# Shaping a nanobody interface against UPF0102 protein DDW79_02590

Target, UPF0102 protein DDW79_02590 from Chloroflexota: MGTKKQELGRWGEQVASDYLSQKGYEIIGRNIQTPHGEIDILASLEQTLIFIEVKTRTNTLYGDPENSITSRKLIHMEESAGYYIQNTEYTGTWQCDVIAILKLATKPHEIVHFENVIS

Starting nanobody: QVQLVESGGGSVQAGGSLRLSCAASGSSFRLPTMGWYRQAPGKQRELVAAIDVVGTPKYADFVKGRFTISRDNAKNTVYLQMNSLKPEDTAVYYCKAIDGGSGGSVPPQQYWGQGTQVTVSS

Computed backbone of the complex, before any changes:
Amino acid sequence: MGTKKQELGRWGEQVASDYLSQKGYEIIGRNIQTPHGEIDILASLEQTLIFIEVKTRTNTLYGDPENSITSRKLIHMEESAGYYIQNTEYTGTWQCDVIAILKLATKPHEIVHFENVIS
Amino acid sequence: QVQLVESGGGSVQAGGSLRLSCAASGSSFRLPTMGWYRQAPGKQRELVAAIDVVGTPKYADFVKGRFTISRDNAKNTVYLQMNSLKPEDTAVYYCKAIDGGSGGSVPPQQYWGQGTQVTVSS
Repeated sequence: MGTKKQELGRWGEQVASDYLSQKGYEIIGRNIQTPHGEIDILASLEQTLIFIEVKTRTNTLYGDPENSITSRKLIHMEESAGYYIQNTEYTGTWQCDVIAILKLATKPHEIVHFENVIS
Repeated sequence: QVQLVESGGGSVQAGGSLRLSCAASGSSFRLPTMGWYRQAPGKQRELVAAIDVVGTPKYADFVKGRFTISRDNAKNTVYLQMNSLKPEDTAVYYCKAIDGGSGGSVPPQQYWGQGTQVTVSS
């Protein structure tokens, strides 16, 4: 049972939500289910709808390739966003973002926000 | 489970104003799309105005700047300010909302209110 991983994921999503709010984003929803996967956070900024995936790690090695976004991951993100947009009849601008969080045992956590990862 | 309650309809003289409200209950999540449709006797229901999750409005051509849609996302409530009303605006006005699946629901659901009568006399 991956209880610690589930707790880490929930913590990371809350950290990301707080980060976004402090930067002026409006949080619209969290953990939105689609047939193509879960949208971790849905937010808006300046009338742009932003679909956010949160990745949380405890590894202290920086520059690890695991921070890279695979083509398959991008496809799943885009499909989930497309489903939401189609089924809510949204026709405005939108983008997909990734927020990567490194949880450190004895130091403040680190956040990296990758904007508009699909282009 | 979403229930839409319209209010603010009534009778007014041509050139007057009315403000419609539609409150959604039964959802703890923000509804992504809300809007107003109308239906006059013998006619098909038609879009008046809609507002999306980020607050961008859309209006039917016949509105021509006379109506303004807005929303209060915290209350899941949508408003339609109707100014310069004409007899042709006489209809039953219906609120529509789309759930969007924001509570883990799949597929999304569409909801309609019971309607509120707007009557504009010349």

The site spanned the target's strands (Glu26, Ile28, Gln33, Ser44, Leu49), a helix (Tyr83, Tyr84, Asn87, Thr88) and loops (Pro35, Gln47, Glu89, Tyr90). All structures and outcomes came from comparing computer predictions, with nothing measured.

Each mutant was made from, and compared with, the best nanobody so far, called the baseline. Numbering runs sequentially along each chain and follows no antibody scheme.

## 1. P32M+P107N+Q110D

Binder Pro32 in CDR1 rested on target Tyr84 and Thr88, while Pro107 and Gln110 in CDR3 grazed target Tyr83 and Glu89, respectively. The modelled interface deteriorated. Asn107 remained marginal, and Met32 and Asp110 found no lasting partner. Losing proline's fit against the helix may have outweighed new contacts from binder Leu31.

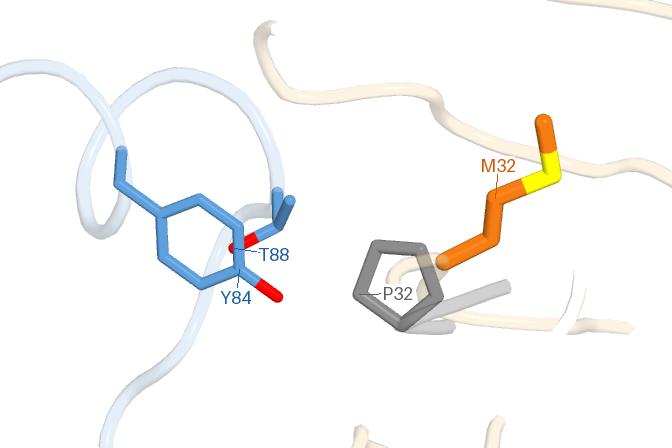
P32M beside target Tyr84 and Thr88, with the old side chain gray, the new orange and target residues blue. The close-ups each come from a single predicted structure, whose polar contacts are dashed; the text goes by what most predictions agree on, which may be fewer bonds.

## 2. S102R+P107N+P108F

In CDR3, Ser102 skimmed target Arg30 and Ile32, Pro107 grazed target Tyr83, and Pro108 lay against target Tyr83 and Asn87. This mutant was predicted to strengthen binding and became the baseline.

Phe108 covered target Tyr83, Tyr84, Asn87 and Thr88, Asn107 hydrogen-bonded to target Tyr83, and Arg102 only brushed target Gln33. Binder Gly101 gained a backbone-to-backbone hydrogen bond with that glutamine. The broad ring probably suited the tyrosine-rich helix, and removing prolines may have let the loop settle, though no mutation was tested alone.

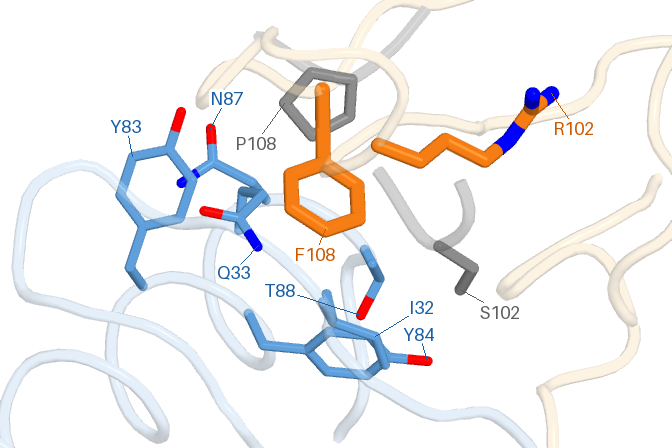
P108F and S102R with target Gln33, Tyr83, Tyr84, Asn87 and Thr88.

## 3. I98Q+G101D+N107Y

Binder Ile98 in CDR3 sat against target Thr88 and Glu89, while Gly101 and Asn107 bonded to target Gln33 and Tyr83. The modelled interface deteriorated sharply. Gln98 bonded to the backbone of target Asn87, and Tyr107 covered target Gln33 through Pro35 and Tyr83. These gains apparently could not offset losing the Gln33 backbone bond and binder Lys96's salt bridge to target Glu89.

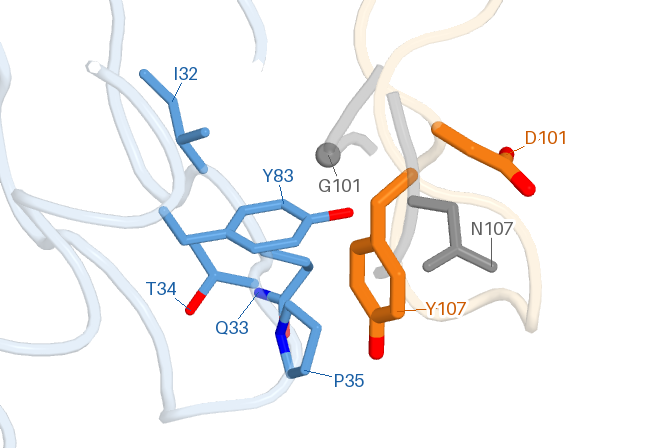
N107Y and G101D near target Gln33, Thr34, Pro35 and Tyr83.

## 4. P32Y+G101S

Binder Pro32 met the target helix, and Gly101 paired with target Gln33. The mutations were predicted to weaken binding greatly. Tyr32 held no stable contact, and Ser101 merely grazed target Ile32. Glycine may permit a backbone shape that the pairing requires.

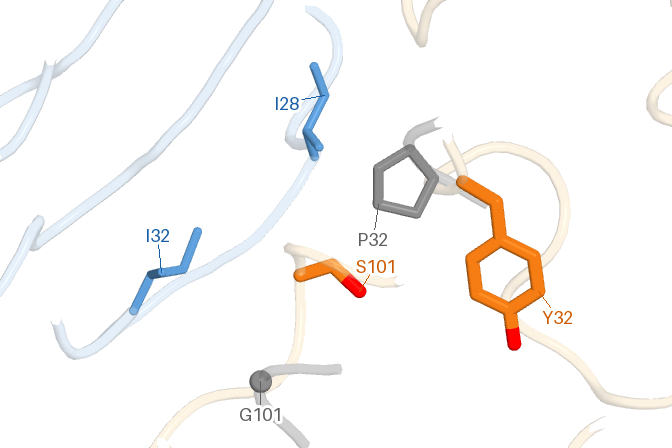
G101S and P32Y near target Ile28 and Ile32, with the old binder overlaid on the new pose.

## 5. I98V+G101E+R102S

Binder Ile98 touched target Thr88 and Glu89, while Gly101 bonded to target Gln33 and Arg102 brushed it. Predicted binding diminished markedly. Val98 only skimmed target Asn87, Glu101 and Ser102 disengaged, and the Glu89 salt bridge vanished. Valine was perhaps too short to replace isoleucine.

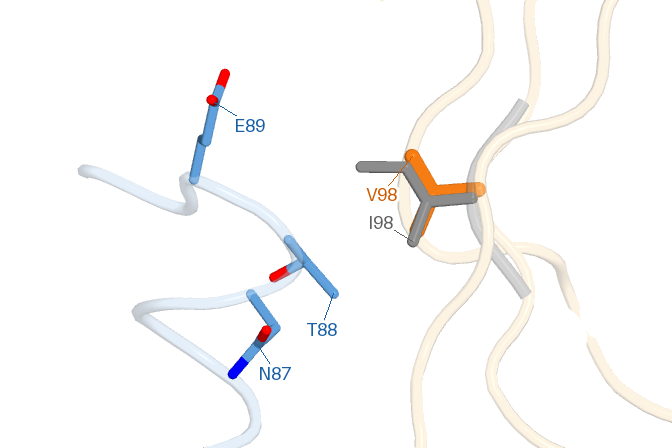
I98V beside target Asn87, Thr88 and Glu89.

## 6. R30W+N107L

Binder Arg30 in CDR1 formed a salt bridge with target Glu26 and leaned on Ile28; binder Asn107 bonded to target Tyr83. The modelled interface deteriorated severely. No reliable placement emerged, so the loss of those polar interactions is only a possible cause.

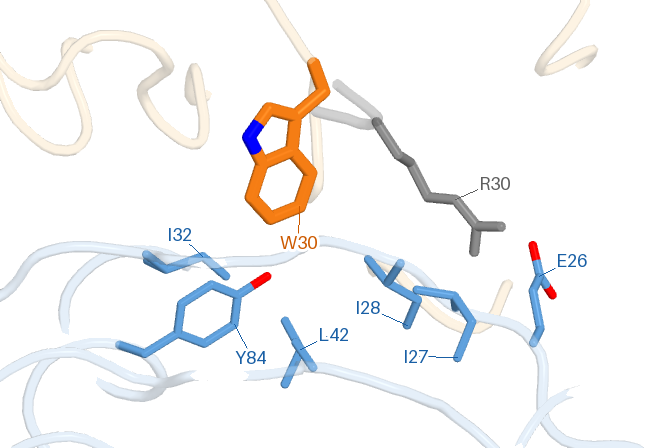
R30W with target Glu26, Ile28, Ile32 and Tyr84.

## 7. P32M+D52N+G101N

Binder Asp52 in CDR2 lay against target Tyr90, while Pro32 and Gly101 held the target's helix and Gln33. The combination was predicted to diminish binding greatly. The complex was too uncertain to reveal which mutation mattered.

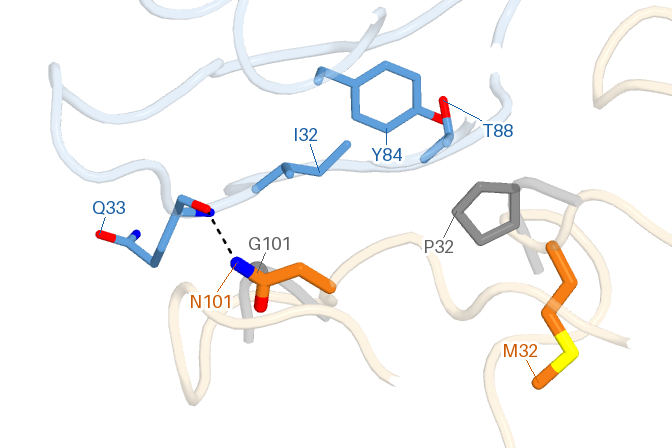
G101N and P32M with target Ile32, Gln33, Tyr84 and Thr88.

## 8. I98L+G101T

Binder Ile98 contacted target Thr88 and Glu89, and Gly101 paired with target Gln33. Predicted binding weakened substantially. Leu98 scarcely reached those partners, Thr101 lost contact, and the Glu89 salt bridge broke again. Threonine's branched side chain may have displaced CDR3.

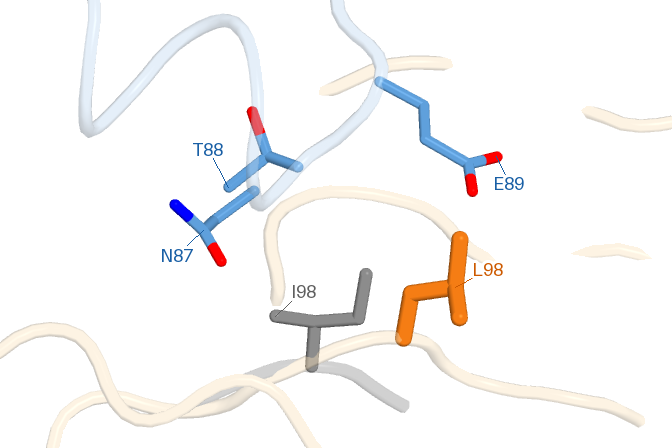
I98L beside target Asn87, Thr88 and Glu89.

## 9. R30D+P32K+K96D

Binder Arg30 and Lys96 paired with target Glu26 and Glu89, and Pro32 met the target helix. The modelled interface deteriorated drastically, leaving no dependable arrangement. Both charge reversals would put acid against acid, making repulsion a plausible contributor.

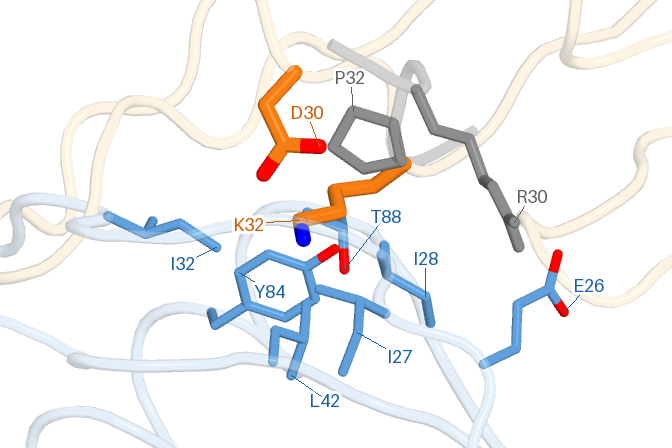
P32K and R30D overlaid on the earlier pose, with target Glu26, Ile28, Tyr84 and Thr88.

## 10. T33H+N107F

Binder Thr33 in CDR1 hydrogen-bonded to the backbone of target Thr88, and Asn107 to target Tyr83. The modelled interface improved, and both mutations joined the baseline.

His33 settled against target Glu89, while Phe107 spread over target Gln33, Thr34, Pro35 and Tyr83, taking over Thr34 and Pro35 from binder Val106. Ring packing seemingly repaid the lost hydrogen bonds. Tyrosine had reached the same patch in mutant 3, suggesting that its hydroxyl or the accompanying mutations caused that decline.

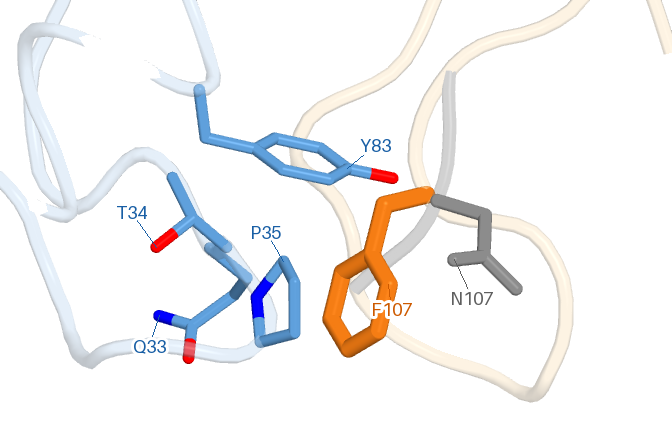
N107F with target Gln33, Thr34, Pro35 and Tyr83.

## 11. V54S+I98H

Binder Val54 in CDR2 nestled against target Ser44, Gln47 and Leu49, and Ile98 against target Thr88 and Glu89. The pair was predicted to weaken binding sharply. The nanobody could not be placed reliably, perhaps because polar groups had replaced hydrophobic packing in both loops.

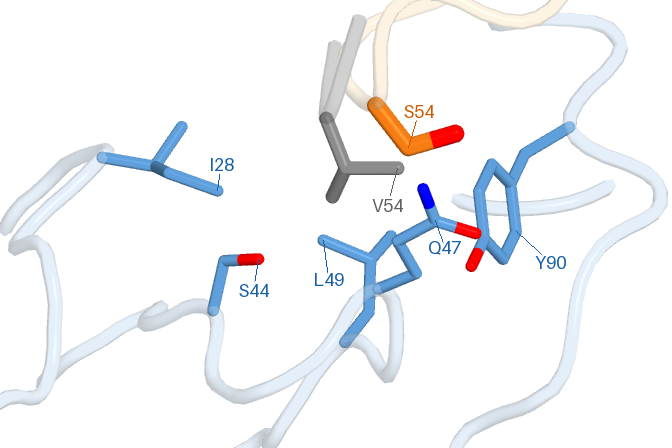
V54S near target Ser44, Gln47, Leu49 and Tyr90.

## 12. V54F+T56Q

Binder Val54 touched target Ser44, Gln47 and Leu49, and nearby Thr56 hydrogen-bonded to target Gln47. The modelled interface deteriorated greatly, with no trustworthy contacts to inspect. Phenylalanine may have crowded the site, or the longer glutamine may have missed the bond.

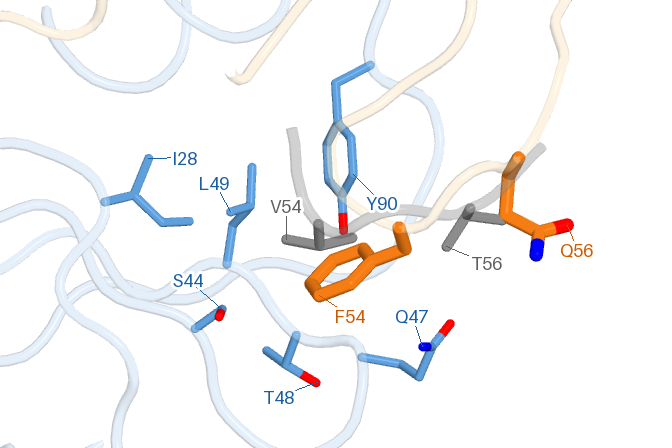
V54F and T56Q near target Ser44, Gln47 and Leu49.

## 13. P32L+V54N+R102S

Binder Pro32 met the target helix, Val54 the patch around target Leu49, and Arg102 the edge of target Gln33. Predicted binding diminished steeply. Asn54 hydrogen-bonded to target Ser44, Tyr90 and the Gln47 backbone, but Leu32 and Ser102 disengaged and binder Gly101 lost its pairing. New polar bonds apparently did not compensate.

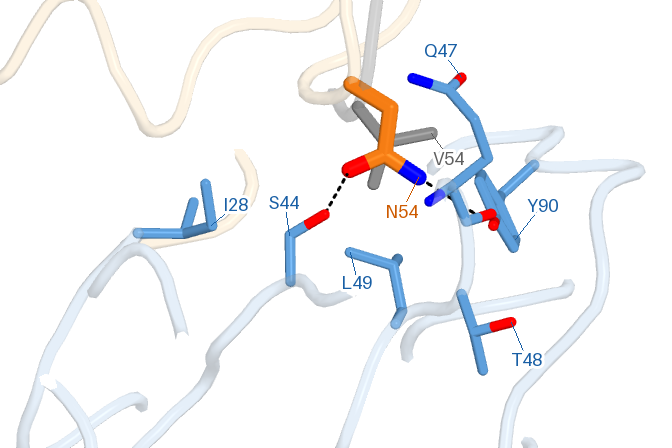
V54N with target Ser44, Gln47, Leu49 and Tyr90.

## 14. P32N+D52E

Binder Pro32 rested on target Tyr84 and Thr88, and Asp52 on target Tyr90. This mutant was predicted to weaken binding considerably. Asn32 and Glu52 kept those partners and added hydrogen bonds to target Tyr84 and Thr91, respectively. However, binder Arg30, His33 and Thr56 each lost a contact, suggesting a poorer surrounding fit.

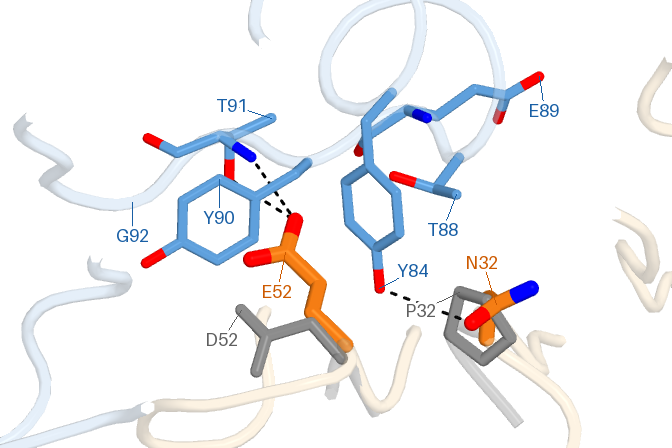
D52E and P32N with target Tyr84, Thr88, Tyr90 and Thr91.

## 15. P32M+F107N

Binder Pro32 lay on the target helix, and Phe107 covered target Gln33 through Pro35 and Tyr83. The modelled interface deteriorated markedly. Neither replacement kept a stable contact, and binder Gly101 came unpaired. Lost packing probably loosened both loops.

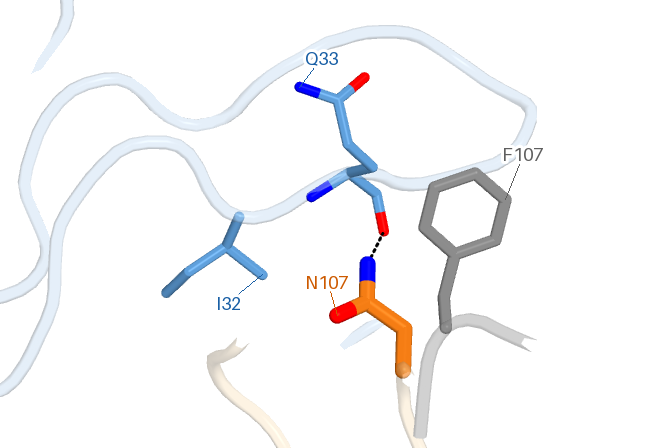
F107N near target Ile32 and Gln33, with the old binder overlaid on the new pose.

## 16. I98L+G103I+F108Y

Binder Ile98 met target Thr88 and Glu89, Gly103 grazed target Gln33, and Phe108 covered the target helix. Predicted binding weakened greatly. Leu98 and Tyr108 preserved the packing, while Ile103 found no partner. Tyr108 bonded to the backbone of target Gln33 as binder Gly101 let go, so its hydroxyl may have competed with that pairing.

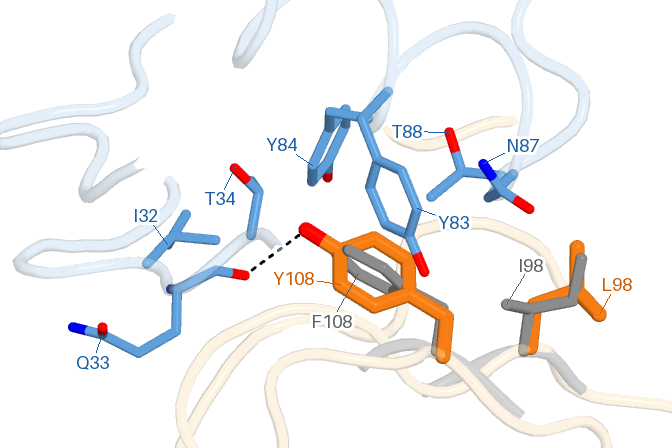
F108Y and I98L with target Gln33, Tyr83, Tyr84, Asn87 and Thr88.

## 17. F29G+P32F+D52M

Binder Phe29 in CDR1 leaned on target Ile32, Pro32 on the target helix, and Asp52 on target Tyr90. The modelled interface deteriorated severely, and the nanobody's position became uncertain. Removing one ring and adding another may have reshaped CDR1.

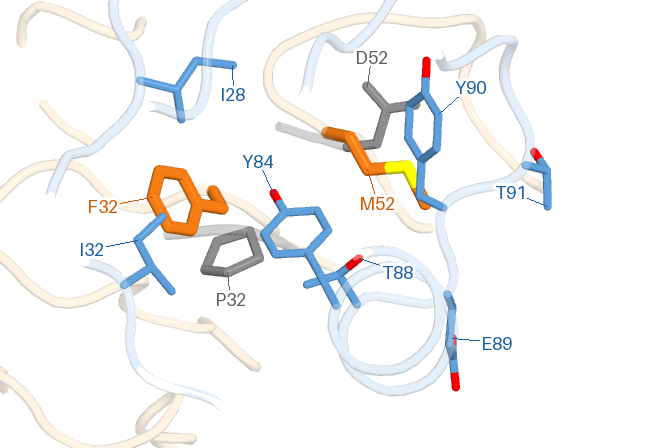
P32F and D52M with target Ile32, Tyr84, Thr88 and Tyr90.

## What this target wants from a binder

Mutant 10 was best overall, carrying T33H+S102R+P107F+P108F relative to the start. Its interface was modelled confidently, and together the mutations were predicted to boost binding greatly.

Final nanobody: QVQLVESGGGSVQAGGSLRLSCAASGSSFRLPHMGWYRQAPGKQRELVAAIDVVGTPKYADFVKGRFTISRDNAKNTVYLQMNSLKPEDTAVYYCKAIDGGRGGSVFFQQYWGQGTQVTVSS

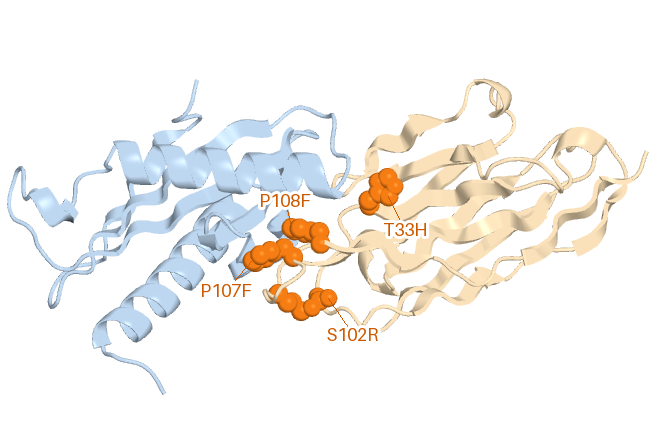
The final complex, with the target pale blue, the binder pale orange and side chains changed from the start as orange spheres.

The predictions favored aromatic packing from CDR3, with Phe107 over target Gln33 through Pro35 and Phe108 on the target helix, alongside Gly101 for backbone pairing. They also favored positive Arg30 and Lys96 opposite target Glu26 and Glu89, with binder His33 beside the latter. Compact nonpolar binder residues supplied further packing: Pro32 and Ile98 around target Thr88, and Val53 and Val54 around target Leu49.

The predictions disfavored every mutant that replaced binder Pro32, Val54, Ile98 or Gly101, or removed the salt-bridging charges, although mutations always came in groups and individual blame remains uncertain. Extra hydrogen bonds were no dependable substitute for preserving this fit.